# Recognition of a protein-tyrosine-phosphatase by a helical minibinder

The active site of a protein-tyrosine-phosphatase is shaped to hold a small, charged phosphate group. A protein binding around such a site faces a mixed chemical problem: the surrounding loops and helices present backbone groups, hydrophobic side chains and charges of both signs, and any polar group taken out of water needs a new partner.

The target phosphatase had this sequence: MKKILVVCMGNICRSPTGEAVLRKKAQLMDINVTVDSAGTIGFHQGNPPDSRSKSAGEKRGYSFKGITSRKVVDKDFEEFDLILAADKANLDDLMRQCPAHLQYKLALFLSFGESQYQEIPDPYYGEGNGFELVLDLIEESSDAILNSI

The starting minibinder, 68 residues long, had this sequence: QLTYRERFMRFFRRYLPPSVTDEAIARIYLRANASGDPRTLSDLLEAAGEIIVREHPELRDRIARLLP

A model of the two together, with the target as the first chain:
Amino acid sequence: MKKILVVCMGNICRSPTGEAVLRKKAQLMDINVTVDSAGTIGFHQGNPPDSRSKSAGEKRGYSFKGITSRKVVDKDFEEFDLILAADKANLDDLMRQCPAHLQYKLALFLSFGESQYQEIPDPYYGEGNGFELVLDLIEESSDAILNSI
Amino acid sequence: QLTYRERFMRFFRRYLPPSVTDEAIARIYLRANASGDPRTLSDLLEAAGEIIVREHPELRDRIARLLP
């Protein structure tokens, strides 16, 4: 069955949200996938998602239960079928770590959708309600991702 | 085209207080680059964040927010 990994820098805001949304939508669409998330750094290893990201997602009906931060490991490139980067910097890091023959698994999360955004903005350094924008972008692209598998 | 060092310097200079000088940040880059065989810019940023928090404990919360 398909395994999807969502990746951002710290694995506390964008990628946990991507995991929660994809998992919920796959369940609602009766699509059998495994979804996980990880970060390009391990600084937040073991921590739960950022409380603001979690709160915003939960208000829309998404569950963050069981999601804790971890760093991408080399085995992830073998284990997962599709590895979705939140932004181009994340993708660049993944490209440098990923063996050449597995790089076909890597894509930008938003490359599947129709939005004008190419990257999921970092809500810490975005304007005001950045967590709602992140959710809007992830929801739209998640429908497209799940229809493509 | 920015080098890893230039991207590193821009990343930390933007958010660190003036009390952490550009020279200190550049020395941290060299130390991070020499440790653990970093393969990516994120590896360097993580290693540097650990060094900064160790040497400047008052910056722990700021570094945690910078590496979200």

Each variant made one change to the template, meaning the best design up to that point. All structures and effects on binding were computed predictions, and none was measured.

## The C-terminus and the phosphate-binding loop

With the binder change P68Q, predicted affinity improved greatly over the starting design, which could not be placed reliably on the target. The new terminal glutamine formed a backbone-to-backbone hydrogen bond with target G10 and lay against target I12 and Y124. A flexible residue probably fitted among these loops more easily than a rigid proline ring. This variant became the template.

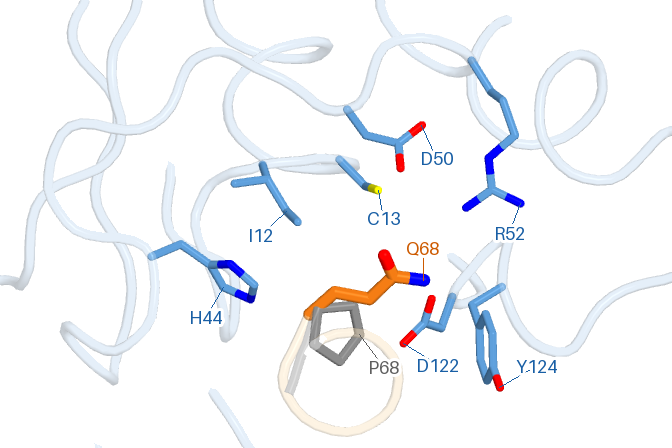
P68Q beside target I12, C13 and Y124, with the old side chain in gray, the new one in orange and target residues in blue. Here and below, any dashes link polar atoms that lie close in one sampled model; the text counts only contacts that most of the models share.

Following L67S, the target was predicted to be bound less well than by the template. The leucine, in helix 4, had rested on target I41 and F43 while its backbone hydrogen-bonded to target H44. Serine still reached these residues and formed a backbone bond with target G10, but binder Q68 lost its own bond there, and binder E46 lost one to the target F43 backbone. The small polar side chain apparently could not support the same arrangement, and leucine was kept.

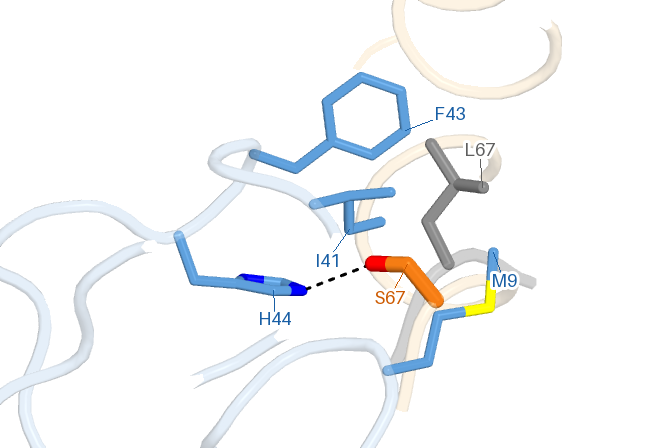
L67S with target M9, I41, F43 and H44.

## The first helix

Y4F had no appreciable effect on modelled binding. The binder's tyrosine had both leaned on target R96 and hydrogen-bonded to it. Phenylalanine preserved only the packing, while the backbone of binder L41 gained a hydrogen bond to target D93. The hydroxyl seemed dispensable, but removing it brought no advantage, and the template stood.

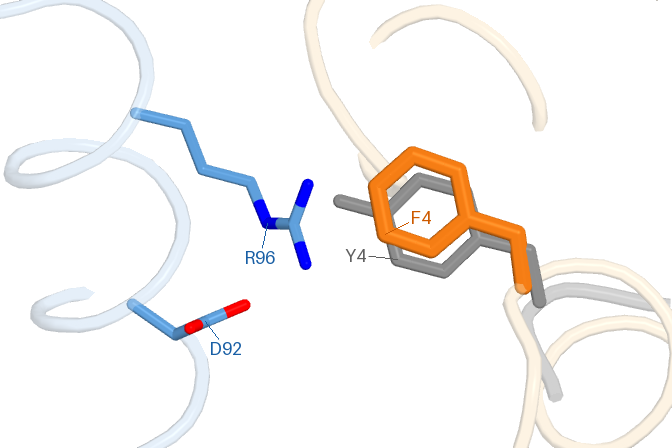
Y4F with target D92 and R96.

No effect on affinity was expected from Y15M. The binder's tyrosine had lain against target Y124 and Y125, whereas methionine reached only Y125. The aromatic contact with Y124 therefore appeared to contribute little. The change was not carried forward.

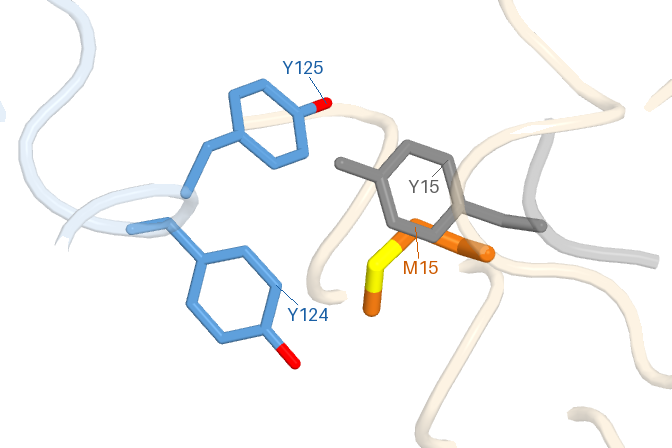
Y15M beside target Y124 and Y125.

With Y4Q, predicted affinity stayed at the level of the template. Glutamine only grazed target R96, giving up the tyrosine's packing and hydrogen bond. Elsewhere, binder L41 gained a backbone bond to target D93, and binder E46 lost its bond to the target F43 backbone. Position 4 did not seem to require a ring, although tyrosine remained in the template.

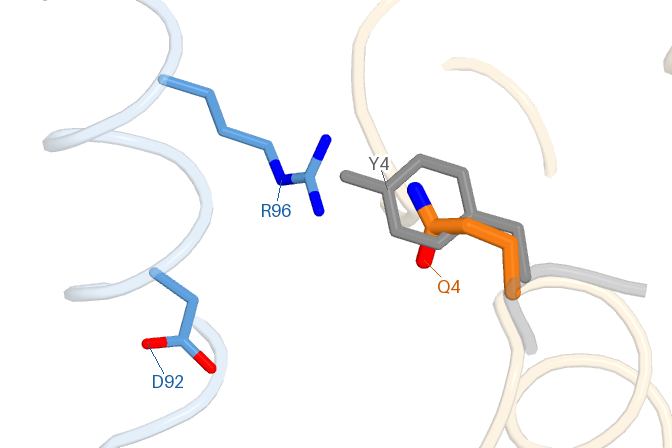
Y4Q near target D92 and R96.

## The fourth helix

Following A64I, the target was expected to be bound about as well as before. A hydrogen bond from the alanine backbone to target H44 gave way to packing of isoleucine against the same histidine. Either the interactions were of similar worth or neither mattered much. Alanine was retained.

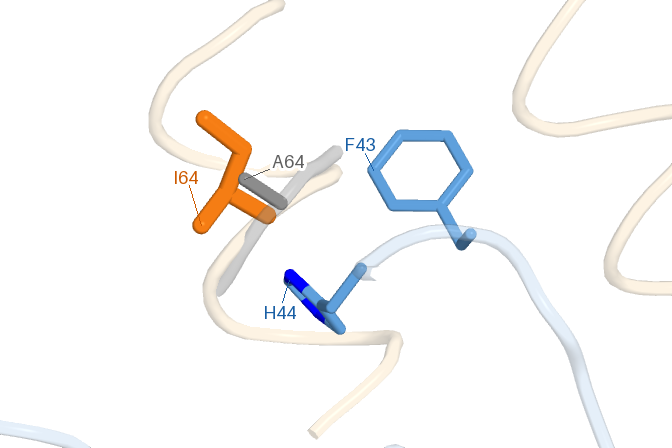
A64I with target F43 and H44.

I63Q severely weakened predicted binding. The isoleucine had packed against target F43, and with glutamine the binder no longer had a reliable placement, so no new contacts could be described. An aliphatic side chain covers a phenyl ring favorably, whereas an amide pressed against it gives up water for little return. That mismatch was the likely cause, and the change was dropped.

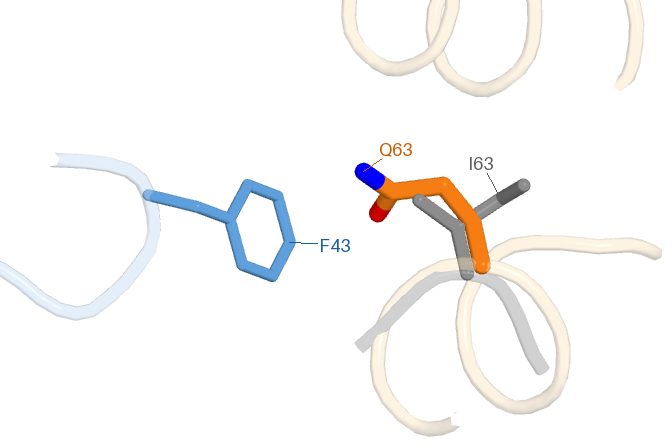
I63Q beside target F43.

The computed effect of L66A on affinity was beneficial. Leucine had made only glancing contact with target M9 and Y125, and alanine kept just the light touch on M9. No new interaction accounted for the gain. Alanine's strong preference for helices, or the removal of poorly used bulk, may have helped. The template now carried P68Q and L66A.

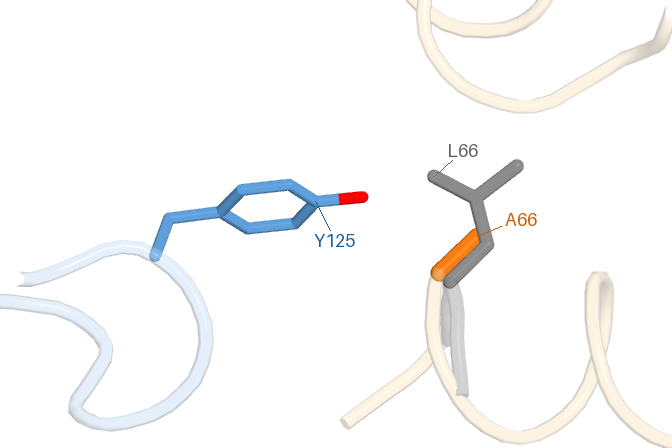
L66A near target Y125.

## The third helix and the end of the chain

For L41F, predicted affinity was essentially that of the template. Leucine had only brushed target D93, while the phenylalanine variant bonded to it through the backbone and brought binder L45 against target M9. However, binder R7 lost its salt bridge to target D92, and binder Y15 left target Y125. Gains and losses may have cancelled, and leucine stayed.

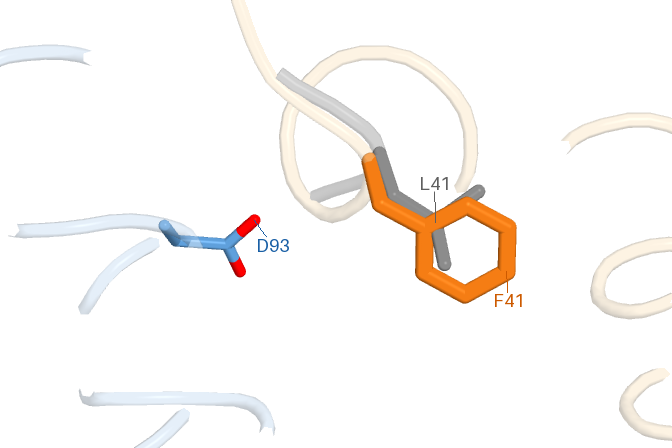
L41F beside target D93.

Following Q68Y, the target was predicted to be held more weakly. Like glutamine, tyrosine bonded to the target G10 backbone and touched target I12. It also reached target C13 and hydrogen-bonded to target D50 and R52. These richer contacts did not explain the decline, though fitting a large ring into a polar pocket may have cost more than they repaid. Glutamine was kept.

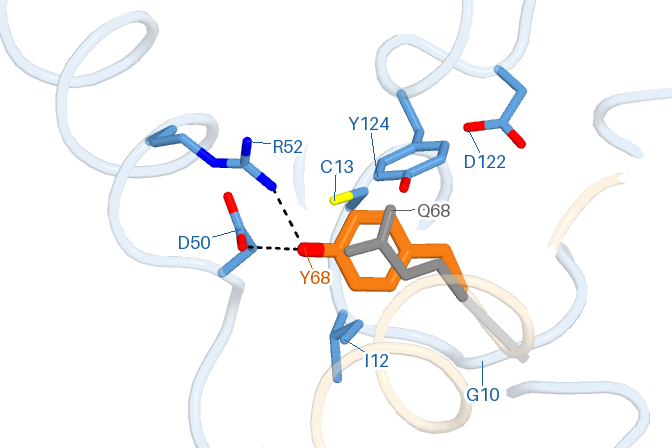
Q68Y among target G10, I12, C13, D50 and R52.

E46L greatly weakened modelled binding. The binder's glutamate had lain against target I41 and G42, accepted hydrogen bonds from the backbone of target G42 and F43, and formed a salt bridge with target K71. Leucine offered only nonpolar contact with I41 and F43. The salt bridges from binder R39 to target D74 and from binder D43 to target K71 also vanished, and new contacts elsewhere did not compensate. The carboxylate appeared to anchor a wider polar network, and it remained in the template.

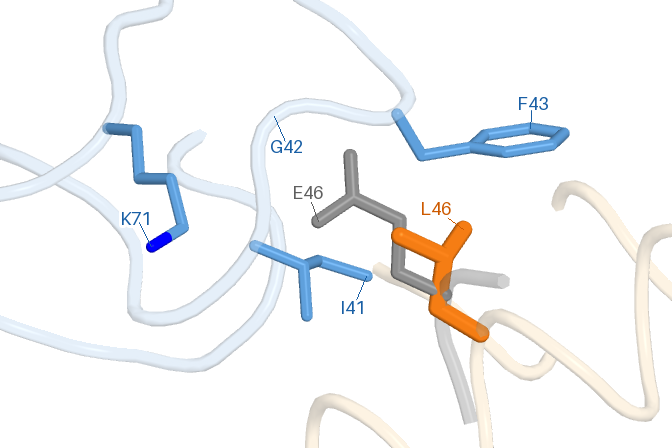
E46L with target I41, G42, F43 and K71.

The expected effect of V53W on affinity was negligible. Both side chains rested on target F43. With tryptophan, binder Y15 bonded to target D122 and binder Q68 touched target C13, while binder A64 lost its backbone bond to target H44. Valine seemingly supplied enough hydrophobic surface already, and it was retained.

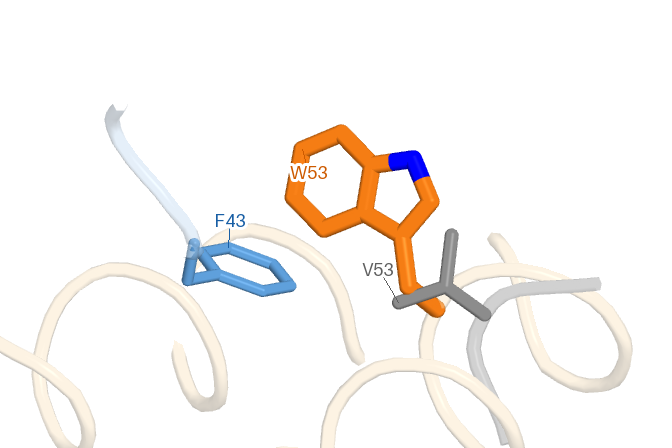
V53W beside target F43.

With E50D in the binder, computed affinity was about unchanged. Either acid made only marginal contact with target F43, so shortening the side chain while preserving its charge presumably disturbed little. The template kept glutamate.

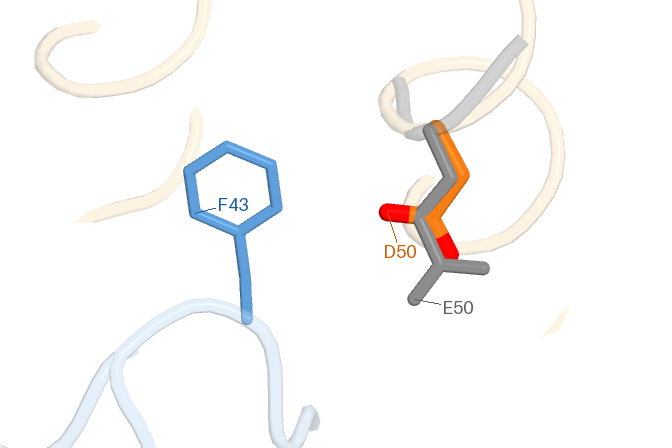
The binder change E50D near target F43.

Following L67W, the target was expected to be bound less tightly than by the template. Tryptophan preserved the leucine's packing against target I41 and F43 and its backbone bond to target H44, and it also reached target M9. Binder E46, however, lost contact with target G42. Since serine had also unsettled E46, a side chain of leucine's size and shape probably helped seat this target loop. The change was set aside.

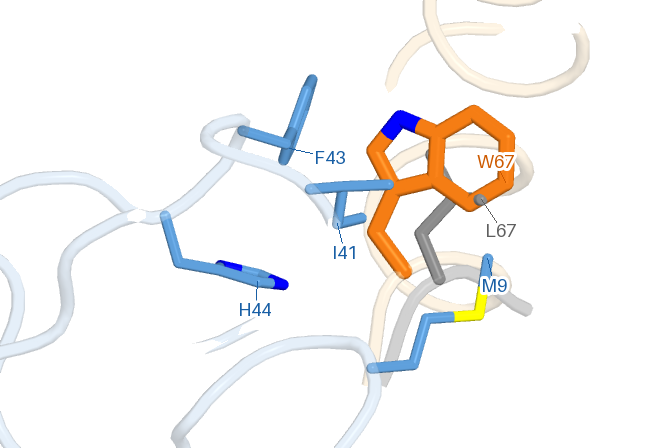
L67W with target M9, I41, F43 and H44.

Q68P, which restored the starting residue, sharply weakened predicted binding. In this template proline still made a backbone bond with target G10, but it lay against target Y124 instead of I12. That bond alone was evidently insufficient. Taken with the tyrosine variant, the result suggested that the site suited a slender, flexible residue, and glutamine stayed.

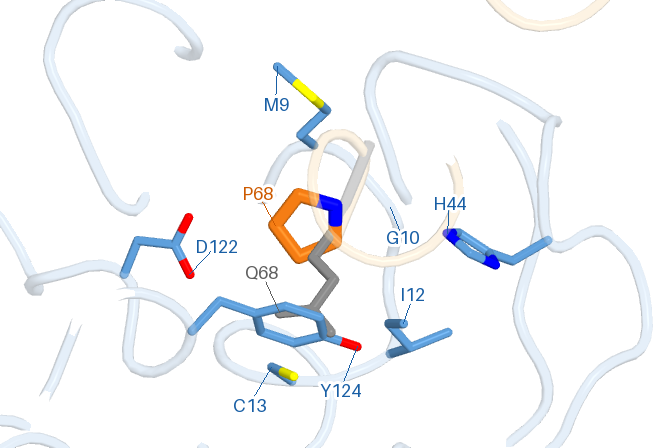
Q68P among target G10, I12, C13 and Y124.

## The flanks of the site

The predicted effect of Y4D on affinity was favorable. Aspartate replaced the tyrosine's packing and hydrogen bond at target R96 with a salt bridge. Because the neutral residues tyrosine, phenylalanine and glutamine had ranked alike, the negative charge was the likely source of the gain. It may also have eased repulsion from binder R7, which now lay close to the same target arginine. Y4D joined the template.

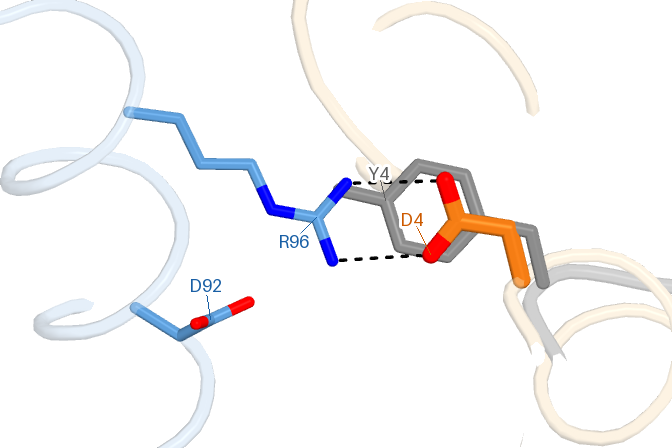
Y4D with target D92 and R96.

With A64G, the template's predicted affinity was retained. Here alanine had only skimmed target F43 and H44, while glycine formed a backbone hydrogen bond to H44. Binder L67 also reached target M9, and binder Q68 bonded to target D122, without net benefit. As with isoleucine, side-chain size at this position seemed unimportant, and alanine was kept.

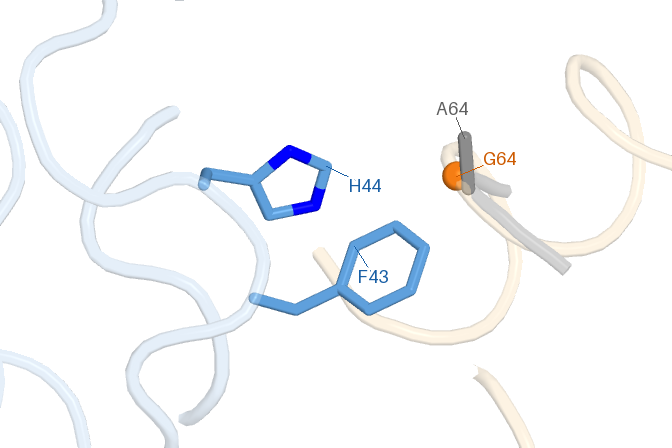
A64G beside target F43 and H44.

A66V weakened computed binding. Valine kept the faint contact with target M9 and, like the earlier leucine, grazed target Y125. Binder Q68 gained a hydrogen bond to target D122 and contact with target Y124, so lost interactions did not explain the result. Both valine and leucine are bulkier than alanine and less inclined to form helices, and either property could have mattered. Alanine remained.

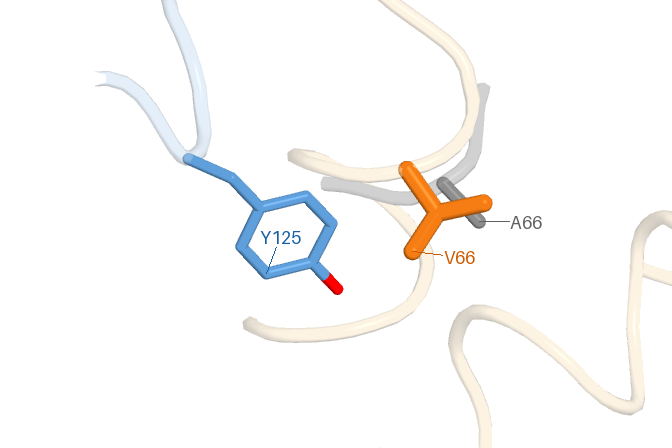
A66V near target Y125.

## The interface as a whole

The best design combined Y4D, L66A and P68Q, and its predicted binding was far better than that of the start.

Its sequence was: QLTDRERFMRFFRRYLPPSVTDEAIARIYLRANASGDPRTLSDLLEAAGEIIVREHPELRDRIARALQ

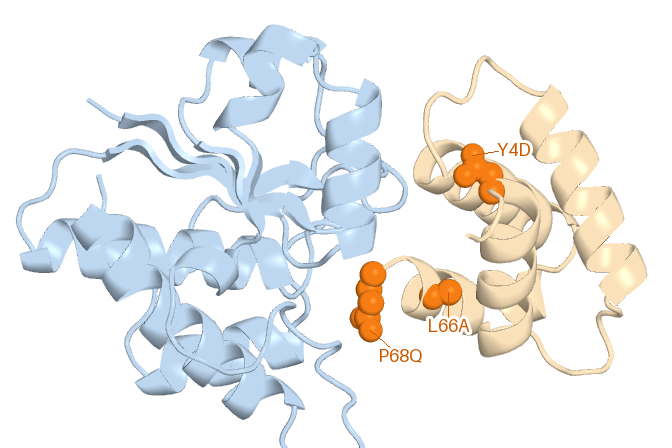
The final complex, with the target in pale blue, the binder in pale orange and side chains that differ from the start as orange spheres.

The predictions favored a binder that met the target loop from I41 to H44 with both hydrophobic and polar chemistry. Binder V53, I63 and L67 gathered around target F43, while binder E46 engaged the loop's backbone and target K71. Salt bridges from binder R7, R39 and D43 to target D92, D74 and K71, respectively, and hydrogen bonds from binder S42 to target T40 and D93 extended the interface, although these binder positions were never varied.

The changes tried at binder positions 15, 41, 50, 53 and 64 made little difference. Those to avoid were a polar amide at 63, a hydrophobic replacement at 46, serine or tryptophan at 67, larger aliphatic residues at 66, and proline or tyrosine at 68, even where they added contacts. Predicted binding was best with a glutamate at 46, medium-sized aliphatic side chains at 63 and 67, a small alanine at 66, a flexible glutamine at 68 beside target G10 and I12, and an acid at 4 facing target R96.